# Mutating a minibinder against a *Streptococcus suis* sensor histidine kinase

Target kinase sequence: MKEEALKQEFANFLHDNILQDINALIQLSRLDNPSVSVKIIEERLEYLNTFVRERMNQYSPQLLKGLSLYDNYRMMLKAFEKRYPKTDISLHFYSAKNIVIYPPYDFLIYRWLRELVNNAYKYSNAQTVTVKLARDGRELSLSVMDNGYYQKLKPFKHGHGLLVLEEQVKSVGGTITFEQADSNGLRVDIKLMMEGEKAIENFINR

Starting binder: SEKLFKAAEKLFELLENGGSPEDILETVEEVIKELEKGPPILRLAAEVAREVAEESDDAQYVGTYVLESVINVAKKSR

Modelled complex:
Amino acid sequence: MKEEALKQEFANFLHDNILQDINALIQLSRLDNPSVSVKIIEERLEYLNTFVRERMNQYSPQLLKGLSLYDNYRMMLKAFEKRYPKTDISLHFYSAKNIVIYPPYDFLIYRWLRELVNNAYKYSNAQTVTVKLARDGRELSLSVMDNGYYQKLKPFKHGHGLLVLEEQVKSVGGTITFEQADSNGLRVDIKLMMEGEKAIENFINR
Amino acid sequence: SEKLFKAAEKLFELLENGGSPEDILETVEEVIKELEKGPPILRLAAEVAREVAEESDDAQYVGTYVLESVINVAKKSR
């Protein structure tokens, strides 16, 4: 009985989440029977979260099986030393070793890091590249900074890959900024909110 | 759209009830095709889903990743 009701509510949740505003559903539930409706909604959300997280834990949400997300990023970044053997850059990667980033944002961060750091290796003539990746609740912050040189007439000119990257960041509701550092180095900052967890949080914590 | 929702519901049922790898991957393809018809965020999720499906032959992992991706991006706050 409870499991069948949760299946029906999950189907309705997916339908409303795609076709209707989740906030409208939460408001309607509260007005009709606030104490009972809220409890049922909370149980539904807990079931969905538990189901998805247990399945992801069982089948690993990491990009490579057997590695943490942190190690996936770290190993991808370390591979640039072999790809550019003549480039003597000190790359520093700062992130919590137990960082959790939900699909598809984990893979998007992987792509963006790869592109930004590749550009630094190819074009910056830097001695140091610093990568910072942080999560605060649902907010992701990514920073890539180098102490290199770029032509002043083209300090913010984007190659084909950077234009695609900027479009992707904006499409997930994120922000991206490009700033000249001291010595004409480039600093790129990306911030975004992971939307799925926000929708569930609004459902519960209004 | 309605087809995306139906495909996602079908995927959820297959994952929960232990559907065959072939059925799971076929339904993942249905979800991906519907995501490709959507706005940029859904098309980006579809692109990621195709890469995950190409890199893994574990249907349960692929299906779960795609379903979670749909849940996480289907609602966009403005």
């Amino acid at each position: 009985m409870k499991e069948e009701a949760l299946k029906q509510e999950f189907a309705n949740f997916l339908h409303d989440n795609i076709l209707q505003d989740i906030n409208a559903l939460i408001q309607l539930s509260r007005l009709d029977n606030p104490s009972v409706s809220v409890k049922i909604i909370e149980e539904r959300l807990e079931y969905l979260n538990t189901f998805v997280r247990e399945r992801m834990n069982q089948y690993s949400p990491q990009l490579l099986k057997g590695l943490s997300l942190y190690d996936n990023y770290r190993m991808m970044l370390k591979a640039f030393e072999k790809r550019y053997p003549k480039t003597d850059i000190s790359l520093h990667f700062y992130s919590a070793k137990n960082i959790v980033i939900y699909p598809p944002y984990d893979f998007l961060i992987y792509r963006w890091l790869r592109e930004l750091v590749n550009n630094a290796y190819k074009y910056s003539n830097a001695q140091t590249v610093t990568v910072k990746l942080a999560r605060d609740g649902r907010e992701l912050s990514l920073s890539v900074m180098d102490n290199g040189y770029y032509q002043k007439l083209k300090p913010f000119k984007h190659g084909h890959g950077l234009l695609v990257l900027e479009e992707q960041v904006k499409s997930v509701g994120g922000t991206i900024t490009f700033e000249q550092a001291d010595s004409n180095g480039l600093r790129v900052d990306i911030k975004l909110m992971m939307e799925g967890e926000k929708a569930i949080e609004n459902f519960i914590n209004r | 759209s309605e087809k995306l929702f139906k495909a996602a519901e079908k995927l959820f049922e297959l994952l929960e009830n232990g559907g065959s790898p072939e059925d799971i991957l076929e339904t993942v393809e249905e979800v991906i095709k519907e995501l490709e018809k959507g706005p940029p965020i859904l098309r980006l999720a579809a692109e990621v889903a195709r890469e995950v499906a190409e890199e893994s032959d574990d249907a349960q992992y692929v299906g779960t990743y795609v379903l979670e991706s749909v849940i996480n991006v289907a609602k966009k706050s403005r």

All structures and binding effects here are computed, not measured.

## Phenylalanine 12 to proline and valine 48 to proline

Are these binder mutations likely to hurt the interaction? Yes, they are predicted to, so the starting design remains the parent. In it, Phe12 in helix 1 rests on target Phe51, and Val48 in helix 3 on target Pro104, Phe107 and Leu108. The variant has no reliable placement, perhaps because proline interrupts helical hydrogen bonding.

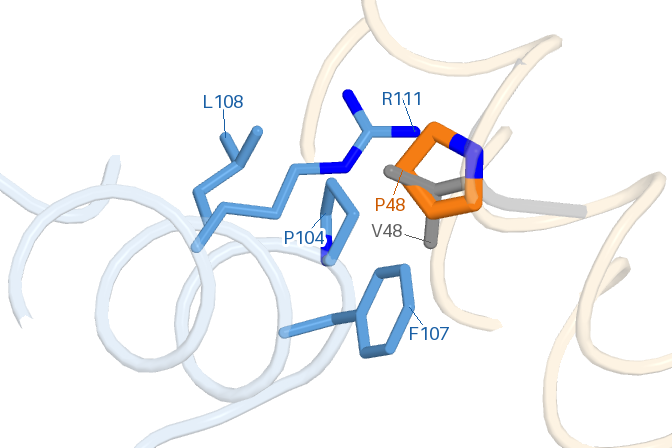
Valine 48 to proline near target Pro104, Phe107 and Leu108, with the old side chain gray, the new one orange and target residues blue. Here and below, any dashes link polar atoms that lie close in one sampled model; the text follows the consensus of the predictions, so the two can differ.

## Asparagine 72 to phenylalanine

What would you expect this helix 4 mutation to do to binding? Probably weaken it, so the parent stays. Binder Asn72 hydrogen-bonds to the backbone of target Pro103 and touches Gly196. Phenylalanine cannot make that bond, which may be why no convincing pose emerges.

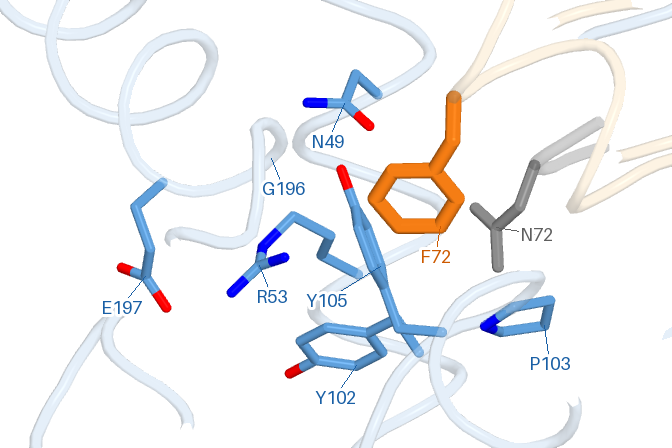
Asparagine 72 to phenylalanine near target Pro103 and Gly196.

## Valine 48 to histidine and tyrosine 61 to valine

Is this pair neutral for binding? No, it is predicted to be detrimental and is dropped. The variant cannot be placed with confidence. Polar histidine may suit Val48's hydrophobic patch poorly, but the binder also gives up helix 4's Tyr61, which lies against target Tyr59 and hydrogen-bonds to the Gln62 backbone.

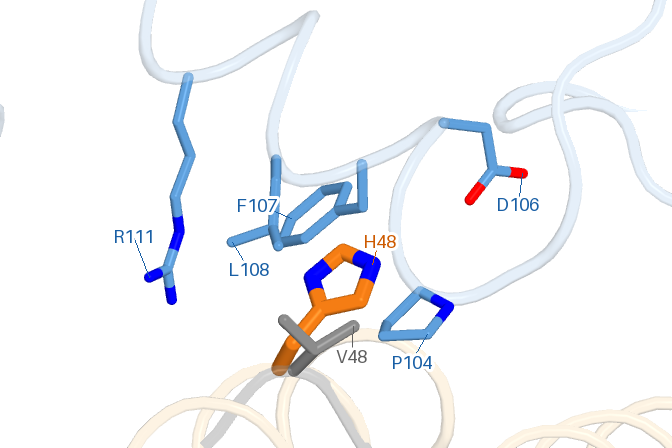
Valine 48 to histidine near target Pro104, Phe107 and Leu108.

## Glutamate 13 to lysine and lysine 76 to phenylalanine

Does this trial favour or disfavour binding? It favours predicted binding, and the variant becomes the parent. Binder position 13, in helix 1, loses its salt bridge to target Lys7. Near the binder's C-terminus, Phe76 keeps lysine's contact with target Glu195 but not its hydrogen bond to the Val172 backbone. The pose shifts, and these losses do not explain the gain.

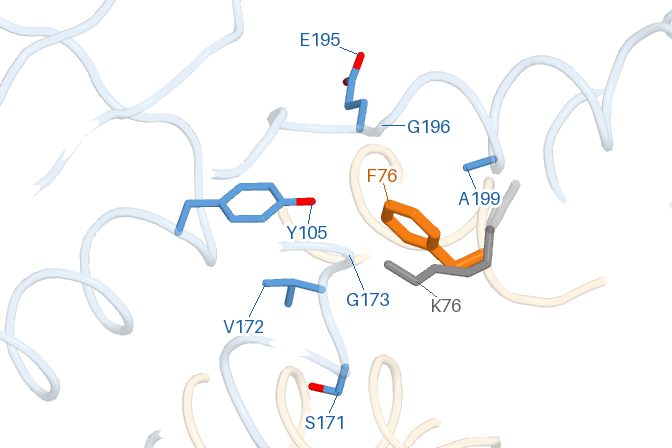
Lysine 76 to phenylalanine near target Val172 and Glu195.

## Glutamate 68 to methionine

Is binding preserved, improved or reduced by this helix 4 mutation? Predicted binding is roughly preserved, so the parent stays. In a shifted pose, the binder trades a salt bridge with target Arg53 for packing against Met56, while still touching Pro103. The two effects may cancel.

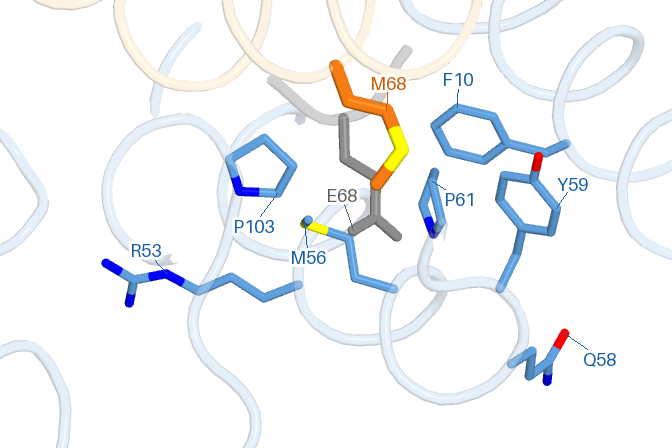
Glutamate 68 to methionine near target Arg53, Met56 and Pro103.

## Glutamate 9 to leucine and glutamate 16 to aspartate

Do these helix 1 mutations improve complementarity? No, computed binding is about the same, and neither is kept. As the pose moves, binder position 9 exchanges a hydrogen bond to target His15 for contact with Leu19. Position 16, previously without a steady partner, only grazes target Lys7 and Ala11.

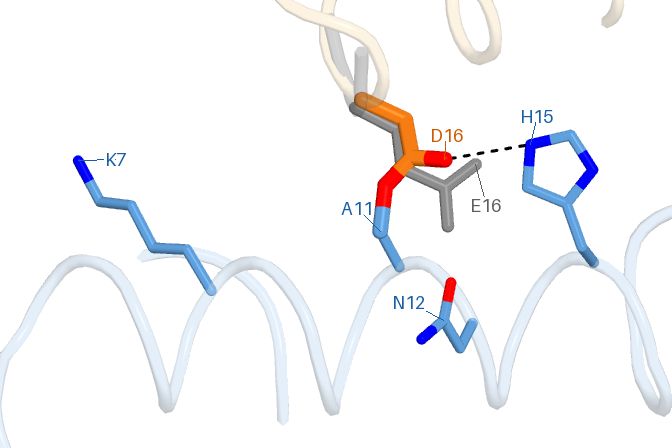
Glutamate 16 to aspartate near target Lys7 and Ala11.

## Glutamate 9 to lysine, tyrosine 61 to phenylalanine and threonine 64 to arginine

Are these mutations likely to hurt the interaction? No, they should help, and all three enter the parent. In helix 4, binder Phe61 leaves target Tyr59 and Gln62 and just brushes Leu63, while position 64 loses target Met56.

Helix 1 finds new partners: Lys9 hydrogen-bonds to the target's Ile204 backbone instead of His15, Phe5 and Ala8 meet target Phe203, and Phe5 also reaches Arg206. This hold on the target's C-terminal end may explain the gain, though no single mutation can take credit.

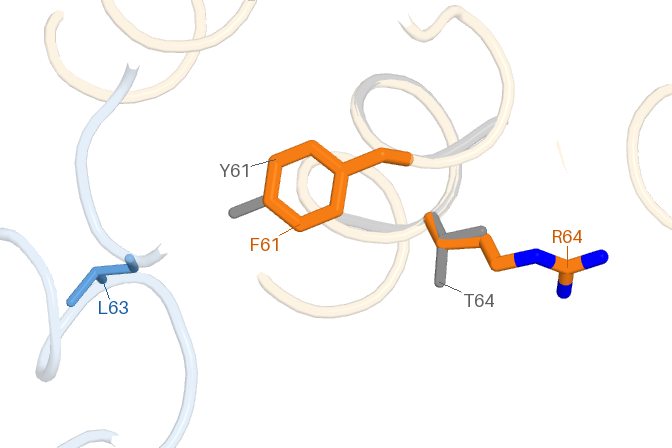
Tyrosine 61 to phenylalanine and threonine 64 to arginine, with target Leu63.

## Phenylalanine 12 to isoleucine, glutamate 55 to alanine and aspartate 58 to leucine

What should this trio do to binding strength? Probably weaken it, so the parent stands. The pose shifts, and binder position 12 keeps target Ile204 but loses Ile200. Position 55 in helix 3 moves from target Pro61 to Gln62, and loop position 58 forfeits its salt bridge with target Lys65. Either loss could matter.

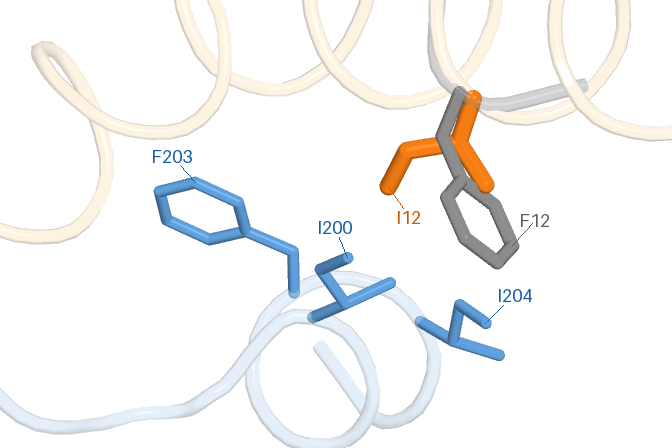
Phenylalanine 12 to isoleucine near target Ile200, Phe203 and Ile204.

## Phenylalanine 5 to tyrosine and glutamate 68 to methionine

Is this combination neutral? No, it is predicted to be beneficial, and both mutations are carried forward. Binder Tyr5 retains helix 1's packing on target Phe203 and Arg206 and adds hydrogen bonds to the Phe203 and Ile204 backbone. Binder Met68 keeps target Pro103 and gains Ile200, a natural partner for a nonpolar chain. Binder Glu2 also forms a salt bridge with target Arg206.

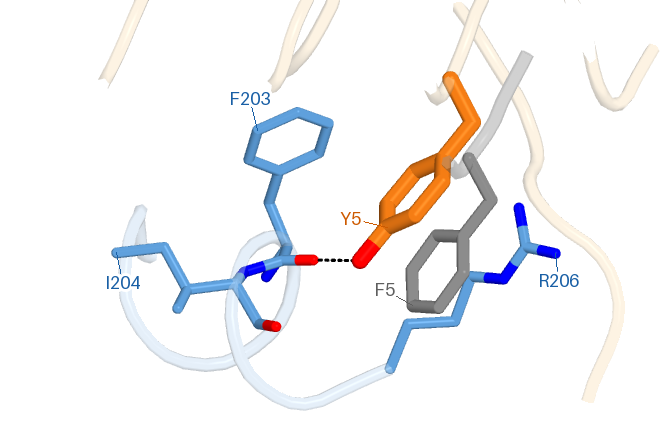
Phenylalanine 5 to tyrosine near target Phe203, Ile204 and Arg206.

## Glutamate 47 to glutamine and isoleucine 71 to tryptophan

Does this pair favour or disfavour binding? It strongly disfavours predicted binding and is discarded. In helix 3, uncharged binder Gln47 cannot keep the salt bridge to target Arg111. In helix 4, Trp71 touches target Ile200 and Phe203 as isoleucine does, but its bulk may displace helix 1, whose Glu2 and Tyr5 both lose target Arg206.

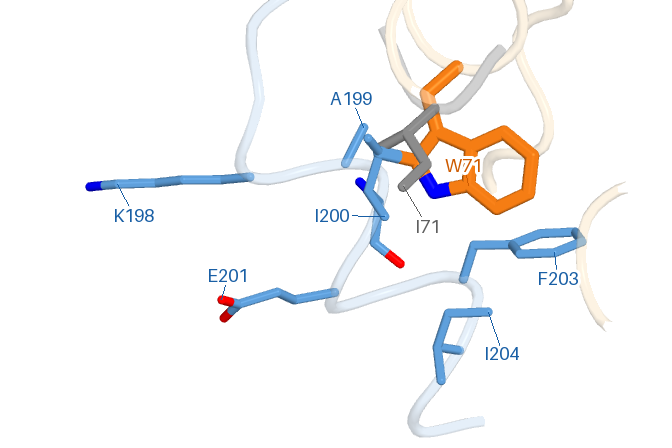
Isoleucine 71 to tryptophan near target Ala199, Ile200 and Phe203.

## Asparagine 72 to proline

Is binding preserved, improved or reduced here? It is predicted to be reduced, so asparagine stays. Binder Pro72 touches target Pro104, Tyr105 and Glu195 in a shifted pose but lacks the hydrogen bond to Pro103's backbone. Phenylalanine cannot supply that bond either, suggesting this position needs a donor.

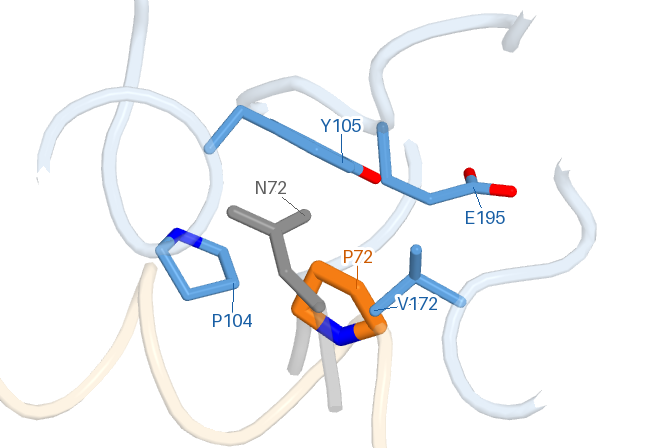
Asparagine 72 to proline near target Pro104, Tyr105 and Glu195.

## Phenylalanine 12 to isoleucine

Does this mutation alone improve complementarity? No, modelled binding worsens sharply, and the parent is retained. Binder Phe12 covers target Ile200 and Ile204, whereas isoleucine finds no lasting contact. The pose moves, and binder Tyr5 loses target Phe203. The broad aromatic ring appears to anchor helix 1 in a way a smaller, branched side chain cannot.

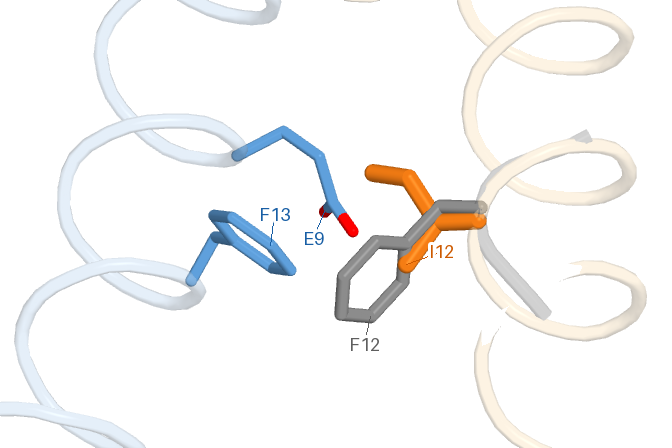
Phenylalanine 12 to isoleucine, with target Glu9 and Phe13.

## Leucine 44 to asparagine and glutamate 47 to methionine

Are these helix 3 mutations likely to hurt the interaction? Yes, the predicted harm is large, and neither is kept. Binder Leu44 sits against target Leu108 and Gln168, while the polar asparagine merely skims Gln168 in a shifted pose. Met47 lacks the charge to pair with target Arg111. Both poor variants at position 47 lose that salt bridge, although each carries a second mutation.

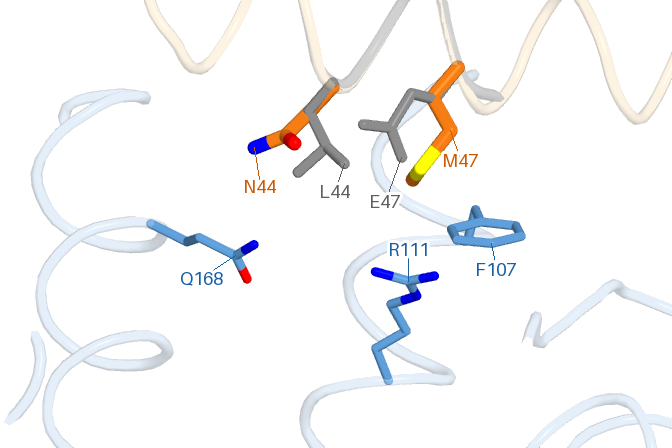
Leucine 44 to asparagine and glutamate 47 to methionine near target Phe107, Arg111 and Gln168.

## Glutamate 22 to aspartate and glutamate 55 to tyrosine

What would you expect these mutations to do to binding? Probably very little, so the parent is unchanged. Binder position 22, in helix 2, has no steady target contact either way. Position 55 gives up target Tyr59 and Pro61, contacts that therefore seem dispensable.

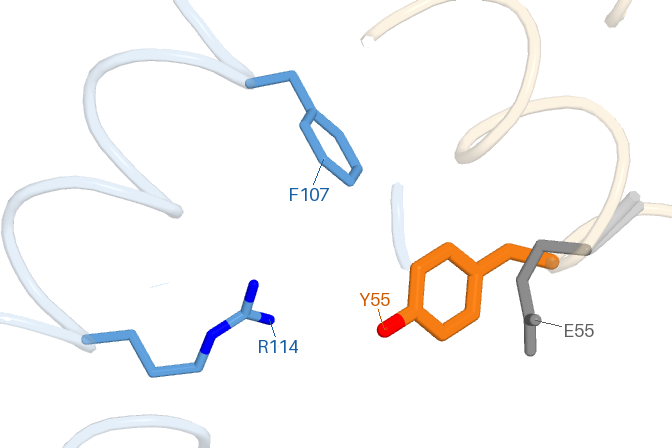
Glutamate 55 to tyrosine, with target Phe107 and Arg114.

## Glutamate 29 to arginine and glutamate 51 to phenylalanine

Is this trial neutral for binding? No, it is predicted to be highly detrimental, and the parent stays. Binder position 29, in helix 2, engages the target in neither form. Helix 3's Glu51 lies on target Phe107 and forms a salt bridge with Arg111, whereas phenylalanine meets target Tyr59 and Ser60 in an altered pose. The lost charge pair is the likelier cause, though it is not isolated.

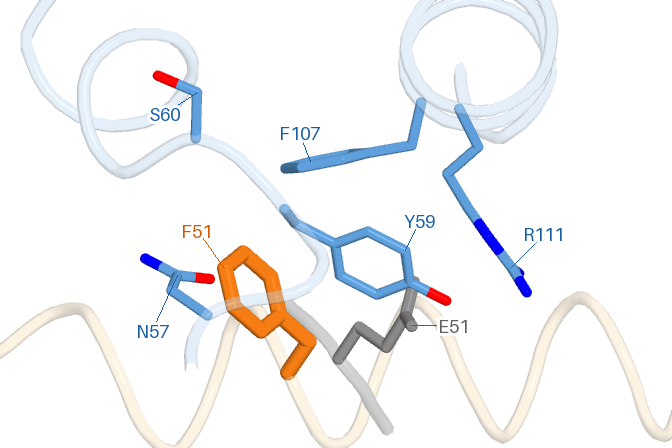
Glutamate 51 to phenylalanine near target Tyr59, Ser60, Phe107 and Arg111.

## Tyrosine 5 to phenylalanine, alanine 53 to proline and lysine 75 to tyrosine

Do these mutations favour or disfavour binding? They heavily disfavour predicted binding and are set aside. The pose shifts, binder position 5 loses its partners, and position 75, near the C-terminus, loses a faint contact with target Glu195. Position 53 has no steady target contact, but proline there may distort helix 3, whose Val52 comes off target Phe107.

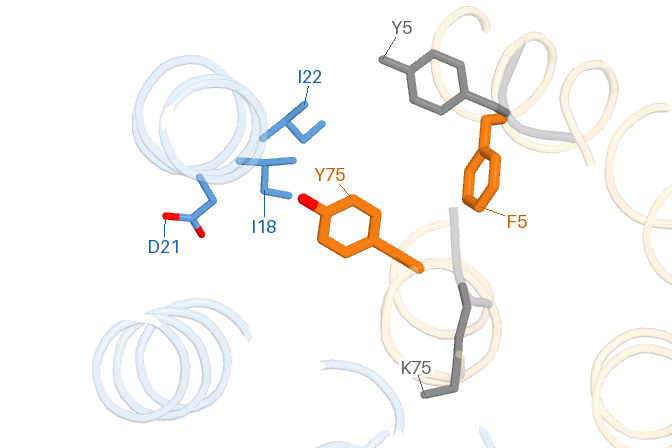
Lysine 75 to tyrosine and tyrosine 5 to phenylalanine, with target Ile18, Asp21 and Ile22.

## Tyrosine 5 to phenylalanine

Is binding preserved, improved or reduced by this mutation alone? Predicted binding is improved, and the variant becomes the parent. Binder Phe5 still packs against target Phe203 and Arg206, so tyrosine's hydrogen bonds seem unnecessary, though the contacts do not explain the gain.

The previous trial's decline therefore probably involves its other mutations. This reversal also points to Met68 as the source of the earlier gain alongside Tyr5, despite its neutral showing before the pose changed.

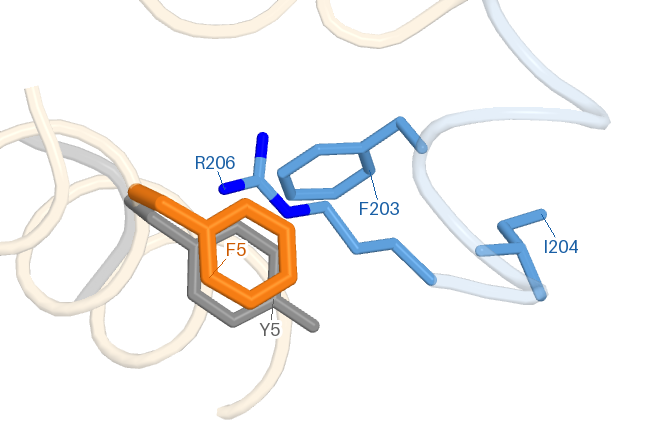
Tyrosine 5 to phenylalanine near target Phe203, Ile204 and Arg206.

## What this target wants from a binder

The best design overall is: SEKLFKAAKKLFKLLENGGSPEDILETVEEVIKELEKGPPILRLAAEVAREVAEESDDAQFVGRYVLMSVINVAKFSR

It carries Lys9, Lys13, Phe61, Arg64, Met68 and Phe76. Its interface is confidently modelled, and its predicted binding is far better than the starting design's.

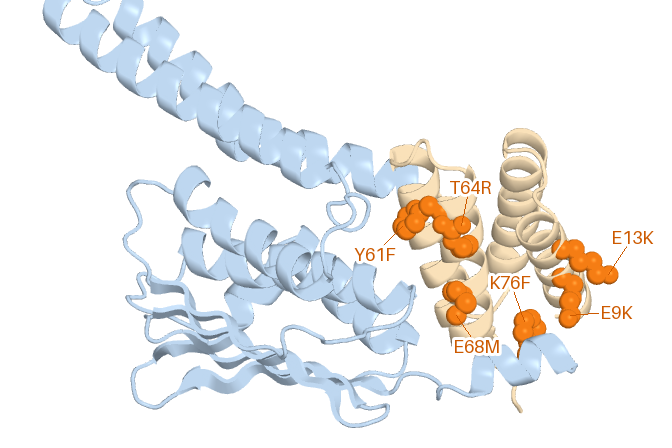
The whole final complex, with the target pale blue, the binder pale orange and side chains that differ from the start as orange spheres.

The predictions favour a nonpolar surface around target Ile200 and Phe203, formed by binder Phe5, Phe12, Met68, Ile71 and Phe76. At its edge, binder Glu2 pairs with target Arg206, and Lys9 hydrogen-bonds to the target backbone.

Against target Pro104, Phe107 and Leu108, they favour aliphatic side chains at binder positions 44 and 48, with glutamates at 47 and 51 for target Arg111. From helix 4, Asn72 supplies a hydrogen bond to the target's Pro103 backbone, and Tyr65 another to Asp106.

They disfavour isoleucine at binder position 12 and losing the donor at 72. With less certainty, because the mutations came in groups, they also argue against helical prolines, polar residues at 44 or 48, uncharged residues at 47 or 51, and tryptophan at 71.